User: The target is the C-deglycosylation enzyme beta subunit from Actinomycetes.

Target sequence: MFRERIIVDDSLAVTPDGYELAVRLPWYRALPVSAIEQLEVTLDGARAPDDAITFEVNGRARTLAEARGDWDDVWYVLDDALVRVAAPAPGPAGGTHELQVVLGVRIPYLPVAGKPLLMTERCTKTMPAKETAA

Starting minibinder: GNNLPHTRVLVGDVEFTIPLGGDPSNTVYPKEVIVRRESPDKVVLYFPDDDVTISIEKRSDSEFLLRLTQDGEVQDFRLTVHDDGSSTLERIPN

A model of the two together, with the target as the first chain:
């Protein structure tokens, strides 16, 4: 079932260059990686620059710009995308943080009037930040 | 690619085109769809490979209800056709 919110619960983690989280495709069928039109990440009200964001599926991490050239790679419904953000890590105070993700994906098999259908999802969750293994 | 078989359906005055995968290596496009027209403003699409039903029903000049049924669970989406001809799909909260 794909009713889950796109942000995977309890996936926020501190990394050496910032933070990471996991995102799940909010659709019932796999979509090409090149169909991702929009990926925005906001942590505690601070929106990450687009060029600070990479996502990883199938063992390959890419920016959205790099992903648009990848016609053969597929994001499968049950696979989490690992999203890494090169931006200030969450602070130590309080223990919980607010994440917001906006994900826009094209659905190539449901064009309307000859134009691609764009599915947009917004998800906001609060969760603790974990440390990643050193 | 662009040589895929297509199924075309009208819902009201808006055409939906469903490209179908003809190549086993292409897992993105569905292999078949079964169409049932319920009215000029409503069609029901069944995708056997996924065991998913998608109904599309016109609600207004620019808005359609897209209802997805999978494993007995229903999820509704607002499909909007914009003045520039683009279309968006947004989940309707429970």
């Amino acid at each position: 079932m794909f009713r889950e919110r796109i942000i995977v619960d309890d996936s926020l983690a501190v990394t050496p260059d910032g933070y990471e989280l996991a995102v799940r495709l909010p659709w019932y069928r796999a979509l090409p990686v090149s169909a991702i039109e929009q990926l925005e990440v906001t942590l505690d009200g601070a929106r990450a620059p687009d060029d600070a964001i990479t996502f990883e599926v199938n063992g390959r991490a890419r920016t959205l710009a790099e992903a648009r050239g990848d016609w053969d790679d597929v994001w499968y419904v049950l696979d989490d995308a690992l999203v890494r953000v090169a931006a200030p890590a969450p602070g130590p105070a309080g223990g919980t943080h607010e994440l917001q993700v906006v994900l826009g994906v094209r659905i190539p098999y449901l064009p309307v009037a000859g134009k691609p259908l764009l599915m947009t999802e917004r998800c906001t969750k609060t969760m603790p930040a974990k440390e990643t293994a050193a | 690619g662009n040589n895929l078989p297509h199924t075309r359906v009208l819902v009201g005055d808006v055409e939906f085109t469903i490209p179908l995968g003809g190549d086993p290596s292409n897992t993105v496009y569905p292999k078949e769809v079964i169409v049932r027209r319920e009215s000029p403003d409503k069609v029901v699409l069944y995708f056997p490979d996924d065991d998913v039903t998608i109904s599309i029903e016109k609600r207004s000049d620019s808005e359609f209800l897209l209802r997805l049924t999978q494993d007995g669970e229903v999820q509704d989406f607002r499909l909007t056709v914009h003045d520039d001809g683009s279309s968006t799909l947004e989940r309707i909260p429970n």

All structures and outcomes here are computed, so they are plausible but untested by experiment.

What does the binder replacement Glu73Asp do? Glu73 rests against the target's Met1.

Model: The predicted effect is neutral. The shorter Asp only grazes Met1, suggesting that this contact matters little. Glu73 stays.

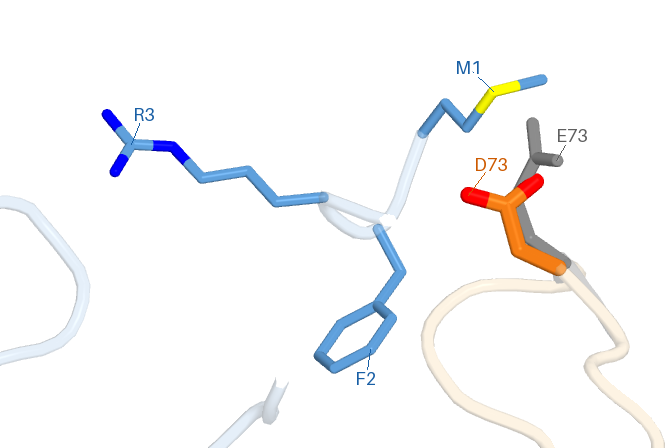
Glu73Asp near target Met1, Phe2 and Arg3, with the old side chain gray, the new one orange and target residues blue. The close-ups each come from a single predicted structure, whose polar contacts are dashed; the description keeps to bonds found in a majority of the models.

User: And Arg91Lys? Arg91, on the binder's last strand, forms a salt bridge with target Glu121.

Model: The modelled interaction gets weaker. Lys keeps the charge but loses the bridge, just brushing target Glu121 and Arg3. Arginine's longer reach probably matters.

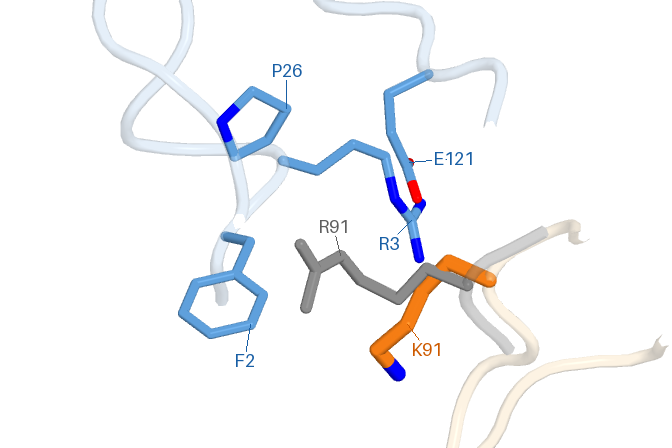
Arg91Lys beside target Arg3 and Glu121.

User: What about Ser87Arg? Ser87 touches target Val112 and pairs backbones with Leu118.

Model: This mutant is a poorer predicted binder. Arg keeps both contacts and adds target Leu117, while binder Glu73 leaves Met1. A long, charged side chain may sit badly among these hydrophobic residues.

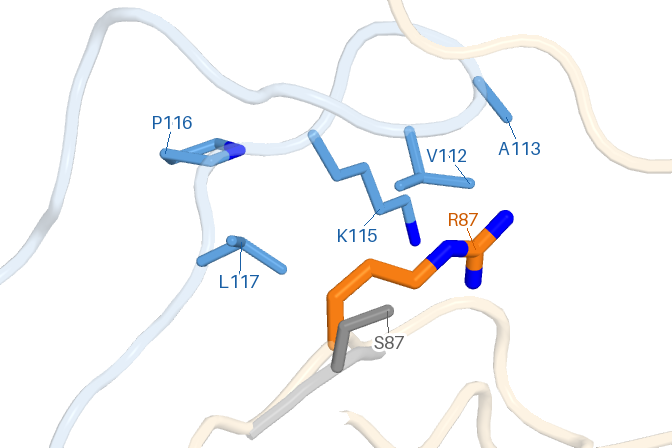
Ser87Arg near target Val112, Lys115 and Leu117.

User: Phe47 makes only glancing contact with target Tyr28. How does Phe47Leu fare?

Model: It underperforms in silico. Leu actually packs more closely against that tyrosine, so the contacts don't explain the result. Perhaps Phe supports the binder's own fold.

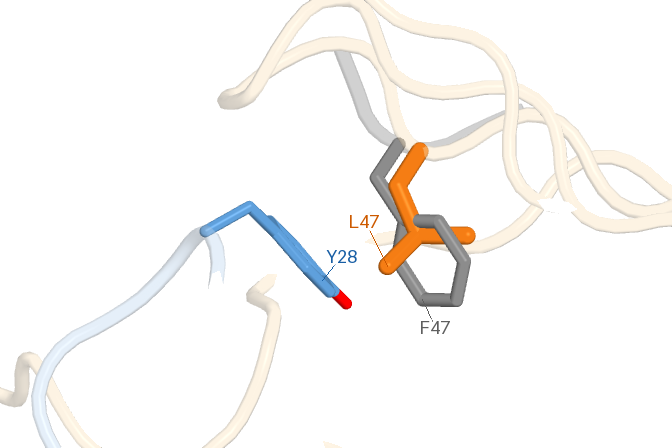
Phe47Leu beside target Tyr28.

User: What happens with Val28Tyr? This binder loop residue touches target Pro32 and Val74, and has a backbone hydrogen bond to Arg29.

Model: The predicted effect is positive, and this mutant becomes the parent sequence. Tyr keeps Pro32 and hydrogen-bonds to the backbone of target Trp71. The larger ring's reach across the target's loops seems to outweigh losses that include binder Thr17's backbone bond to Pro111.

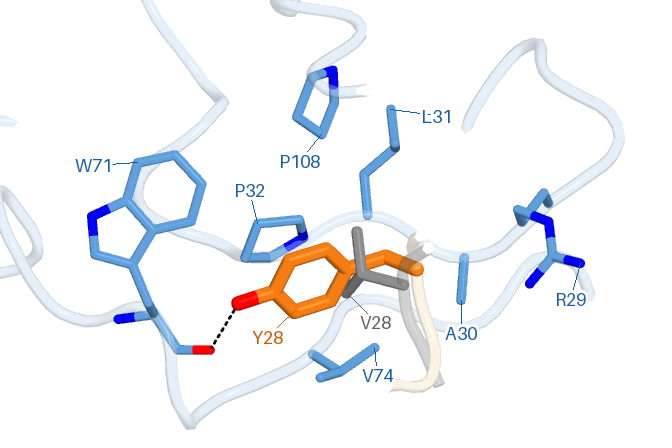
Val28Tyr among target Arg29, Pro32, Trp71 and Val74.

User: Its neighbor Tyr29 lies against target Pro108 and Tyr109. What does Tyr29Lys do?

Model: It underperforms the parent sequence in silico. Lys gives up that packing and makes a backbone hydrogen bond to target Arg29. Binder Tyr28 trades its Trp71 bond for contact with Pro108, and Thr17 regains its bond. A positive charge near Arg29 may be unwelcome.

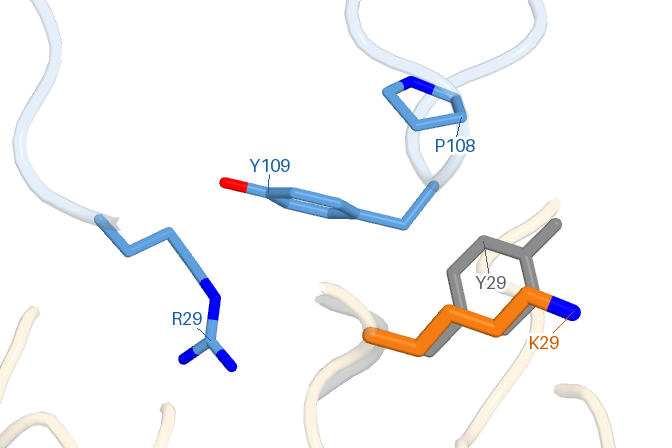
Tyr29Lys near target Arg29, Pro108 and Tyr109.

User: And Leu89Val? Leu89 nestles against target Trp27, Leu117 and Met119, and pairs backbones with Leu118 and Thr120.

Model: The modelled interaction gets much weaker. Val keeps the other contacts but falls short of Trp27, and backbone bonds from binder Glu15 and Ser87 to the target disappear. Leucine likely anchors the strand by filling this hydrophobic patch.

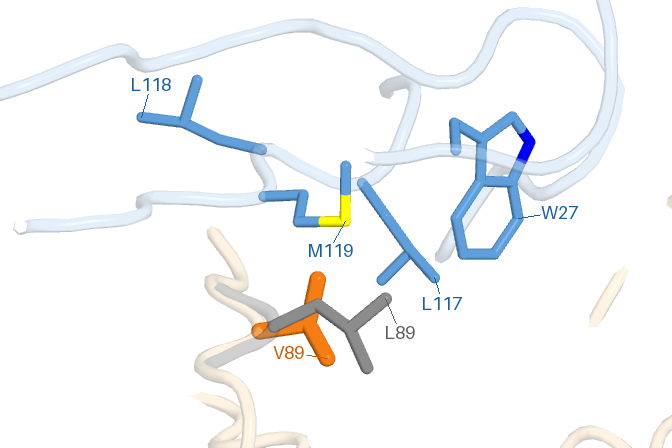
Leu89Val against target Trp27, Leu117 and Met119.

User: Val52, on a binder strand, packs against target Tyr28. How does Val52Trp do?

Model: The predicted effect is strongly negative. No reliable binding arrangement emerges, so new contacts can't be assigned. The bulky indole probably has no room here.

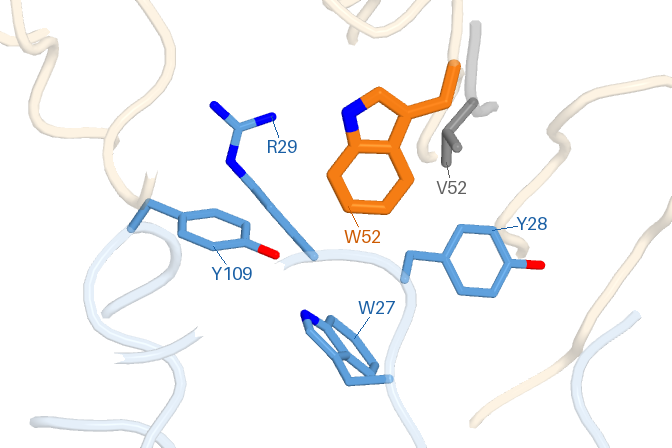
Val52Trp near target Trp27, Tyr28 and Arg29.

User: What about Asp50Pro? Asp50 sits in a loop, touching target Tyr28 and forming a salt bridge with Arg29.

Model: The modelled interaction is about unchanged, so Asp50 stays. Pro keeps the tyrosine contact without the bridge. Binder Asp49 gains a backbone bond to Arg29 as Thr27 loses one, and Thr17 bonds to Pro111 again. These shifts may compensate, making the bridge dispensable.

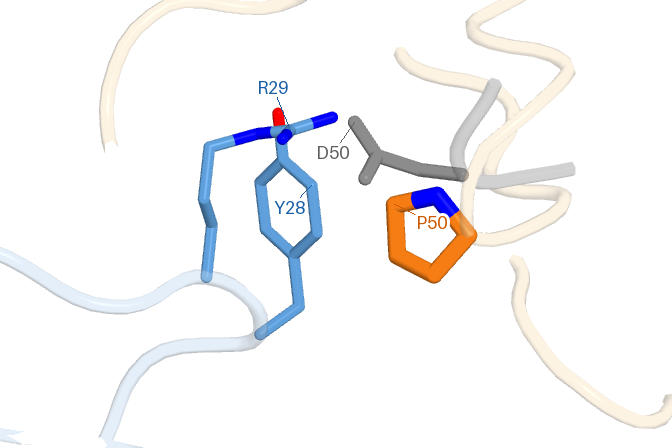
Asp50Pro beside target Tyr28 and Arg29.

User: Back at binder Tyr29, which packs on target Pro108 and Tyr109, what does Tyr29Ser do?

Model: It performs on a par with the parent sequence in silico and is not kept. Like Lys, Ser loses the packing and makes a backbone bond to target Arg29, while binder Tyr28 picks up Pro108. The ring therefore looks optional, and lysine's charge or length may have been the problem.

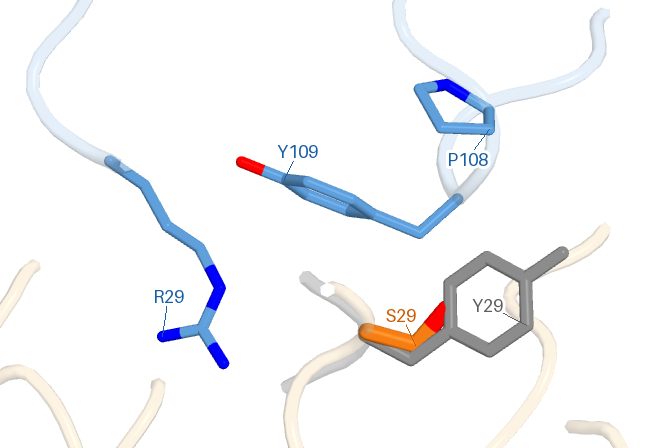
Tyr29Ser near target Arg29, Pro108 and Tyr109.

User: And Ile54Met? Ile54 is another strand residue touching target Tyr28.

Model: The predicted effect is negligible, and Ile54 stays. Flexible Met keeps that contact and reaches target Leu110. Binder Thr17 recovers its Pro111 bond while binder Tyr28 loses its Trp71 bond, so gains and losses may cancel.

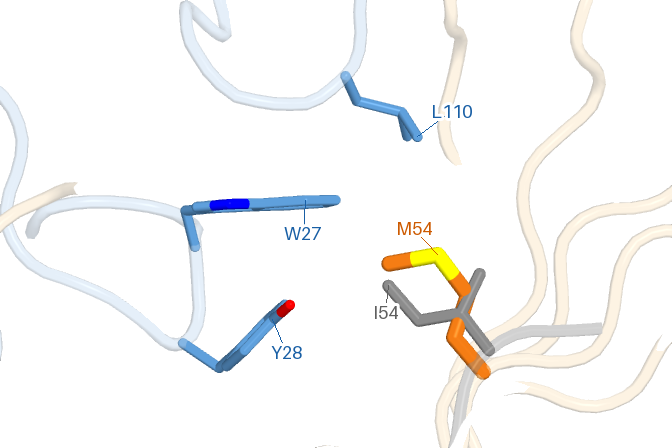
Ile54Met near target Trp27, Tyr28 and Leu110.

User: What does Leu89Gln do to leucine's packing with target Trp27, Leu117 and Met119, and to the strand pairing?

Model: This is a far poorer predicted binder. Gln touches only Leu117 and Leu118, its backbone bonds vanish, and contacts shift across the interface. Together with Val, this suggests the site needs both leucine's length and its hydrophobicity.

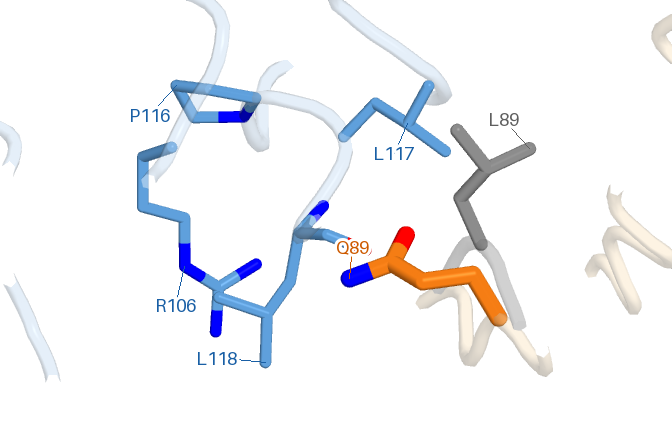
Leu89Gln near target Pro116, Leu117 and Leu118, with the old binder overlaid on the new pose.

User: How about Asp50Trp, replacing the residue that touches target Tyr28 and bridges to Arg29?

Model: It badly underperforms in silico. Trp lies against target Arg29 and Tyr109, and both it and binder Ile54 lose contact with target Tyr28. Since Pro does without the salt bridge, bulk is the likelier cause.

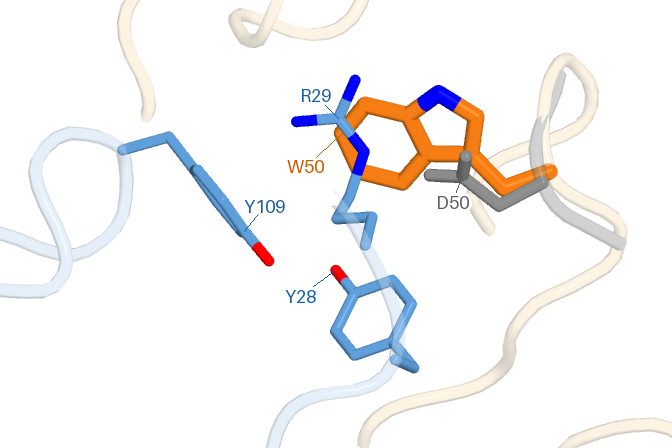
Asp50Trp near target Tyr28, Arg29 and Tyr109.

User: Leu68, on a binder strand, packs against target Trp27 and Tyr28. What happens with Leu68Ala?

Model: The predicted effect is sharply negative. Ala touches target Phe2 but neither of those rings, probably leaving a gap in the hydrophobic heart of the interface.

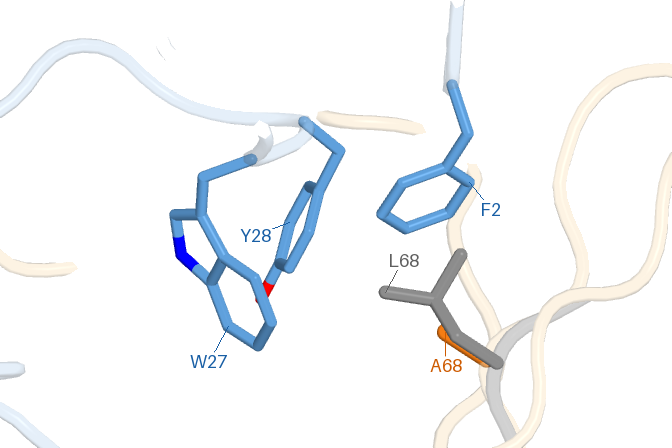
Leu68Ala near target Phe2, Trp27 and Tyr28.

User: And Phe77Tyr? Phe77 also rests against target Trp27.

Model: The modelled interaction gets stronger, making this the new parent sequence. Tyr keeps the Trp27 packing and shows no new hydrogen bond, so the contacts leave the gain unexplained.

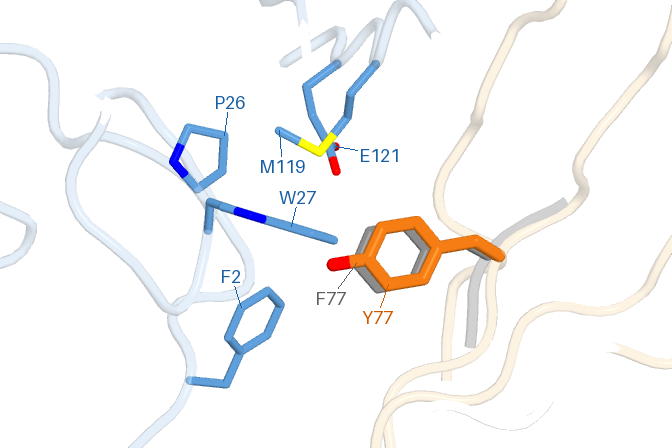
Phe77Tyr among target Phe2, Trp27, Met119 and Glu121.

User: What does Ile54Phe do, where Ile touches target Tyr28?

Model: The mutant is a poorer predicted binder. Phe contacts target Trp27, Tyr28 and Leu110, but binder Tyr29 loses a backbone bond to Arg29. A rigid ring may crowd a space that Met can adapt to.

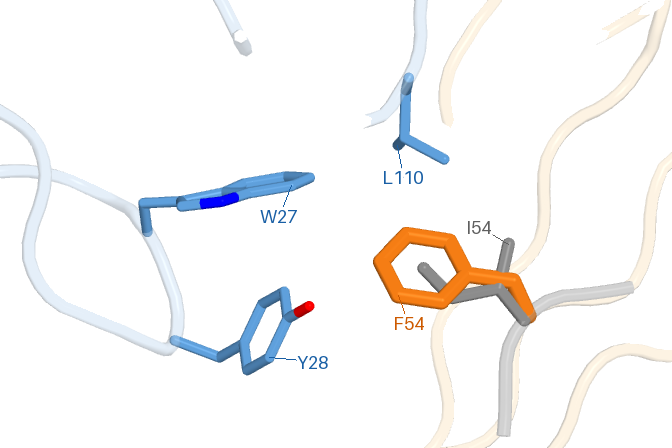
Ile54Phe near target Trp27, Tyr28 and Leu110.

User: And Tyr29Val? In this parent sequence, Tyr29 packs on target Pro108 and Tyr109 and has a backbone bond to Arg29.

Model: The predicted effect is negative. Val scarcely reaches Arg29, binder Tyr28 also loses its backbone bond there, and binder Pro19 leaves target Pro111. Because Ser is tolerated, the missing ring is an insufficient explanation. Valine's branching may distort the loop.

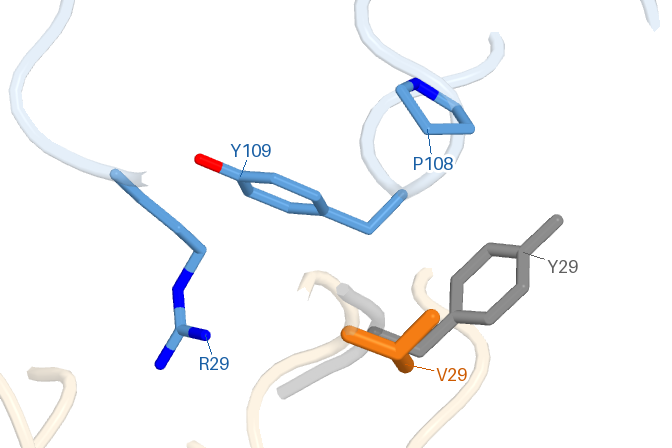
Tyr29Val near target Arg29, Pro108 and Tyr109.

User: Pro19, on the binder's second strand, touches target Tyr109 and Pro111. How does Pro19Tyr fare?

Model: It greatly outperforms the parent sequence in silico and is kept. Tyr retains both contacts and adds a backbone hydrogen bond with Tyr109. Binder Thr17 now packs on Pro111, and Leu79 on Val112. Proline lacks a backbone NH, so replacing it probably extends the pairing along this target loop, and the ring may help too.

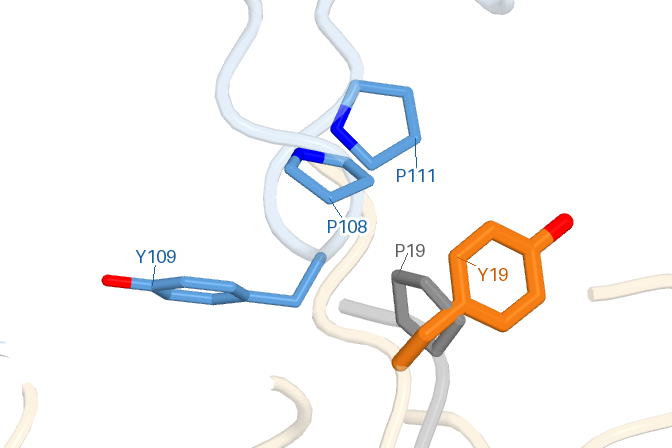
Pro19Tyr beside target Pro108, Tyr109 and Pro111.

User: Which design is best overall?

Model: The one carrying Val28Tyr, Phe77Tyr and Pro19Tyr, a far better predicted binder than the start, with a confidently modelled interface.

Final sequence: GNNLPHTRVLVGDVEFTIYLGGDPSNTYYPKEVIVRRESPDKVVLYFPDDDVTISIEKRSDSEFLLRLTQDGEVQDYRLTVHDDGSSTLERIPN

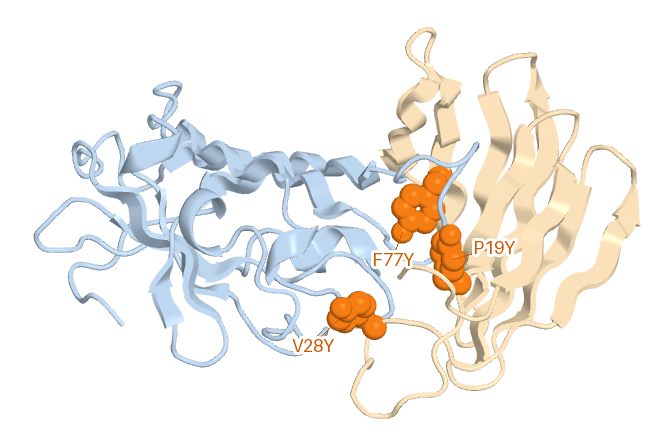
The whole final complex, with the target pale blue, the binder pale orange and the changed side chains as orange spheres.

User: What does this target want from a binder?

Model: The predictions favor a hydrophobic center over the target's Trp27 and Tyr28. On the binder, that means leucine at 68 and 89, tyrosine at 77, compact valine at 52, and isoleucine or methionine at 54.

They also favor backbone pairing on two sides: binder Glu15, Thr17 and Tyr19 with target Ala113, Pro111 and Tyr109, and binder Ser87 and Leu89 with target Leu118 and Thr120. At the edges, binder Tyr28 covers target Pro32, Trp71, Val74 and Pro108, although its hydrogen bond to Trp71 is absent from the final model. Binder Arg91 suits target Glu121 better than lysine does, whereas Asp50's salt bridge and Glu73's contact appear dispensable.

In the binder, the predictions argue against shortening Leu68 or Leu89, making 89 polar, and placing bulky rings at 50, 52 or 54. They also disfavor proline at 19, lysine or valine at 29, leucine at 47 and arginine at 87.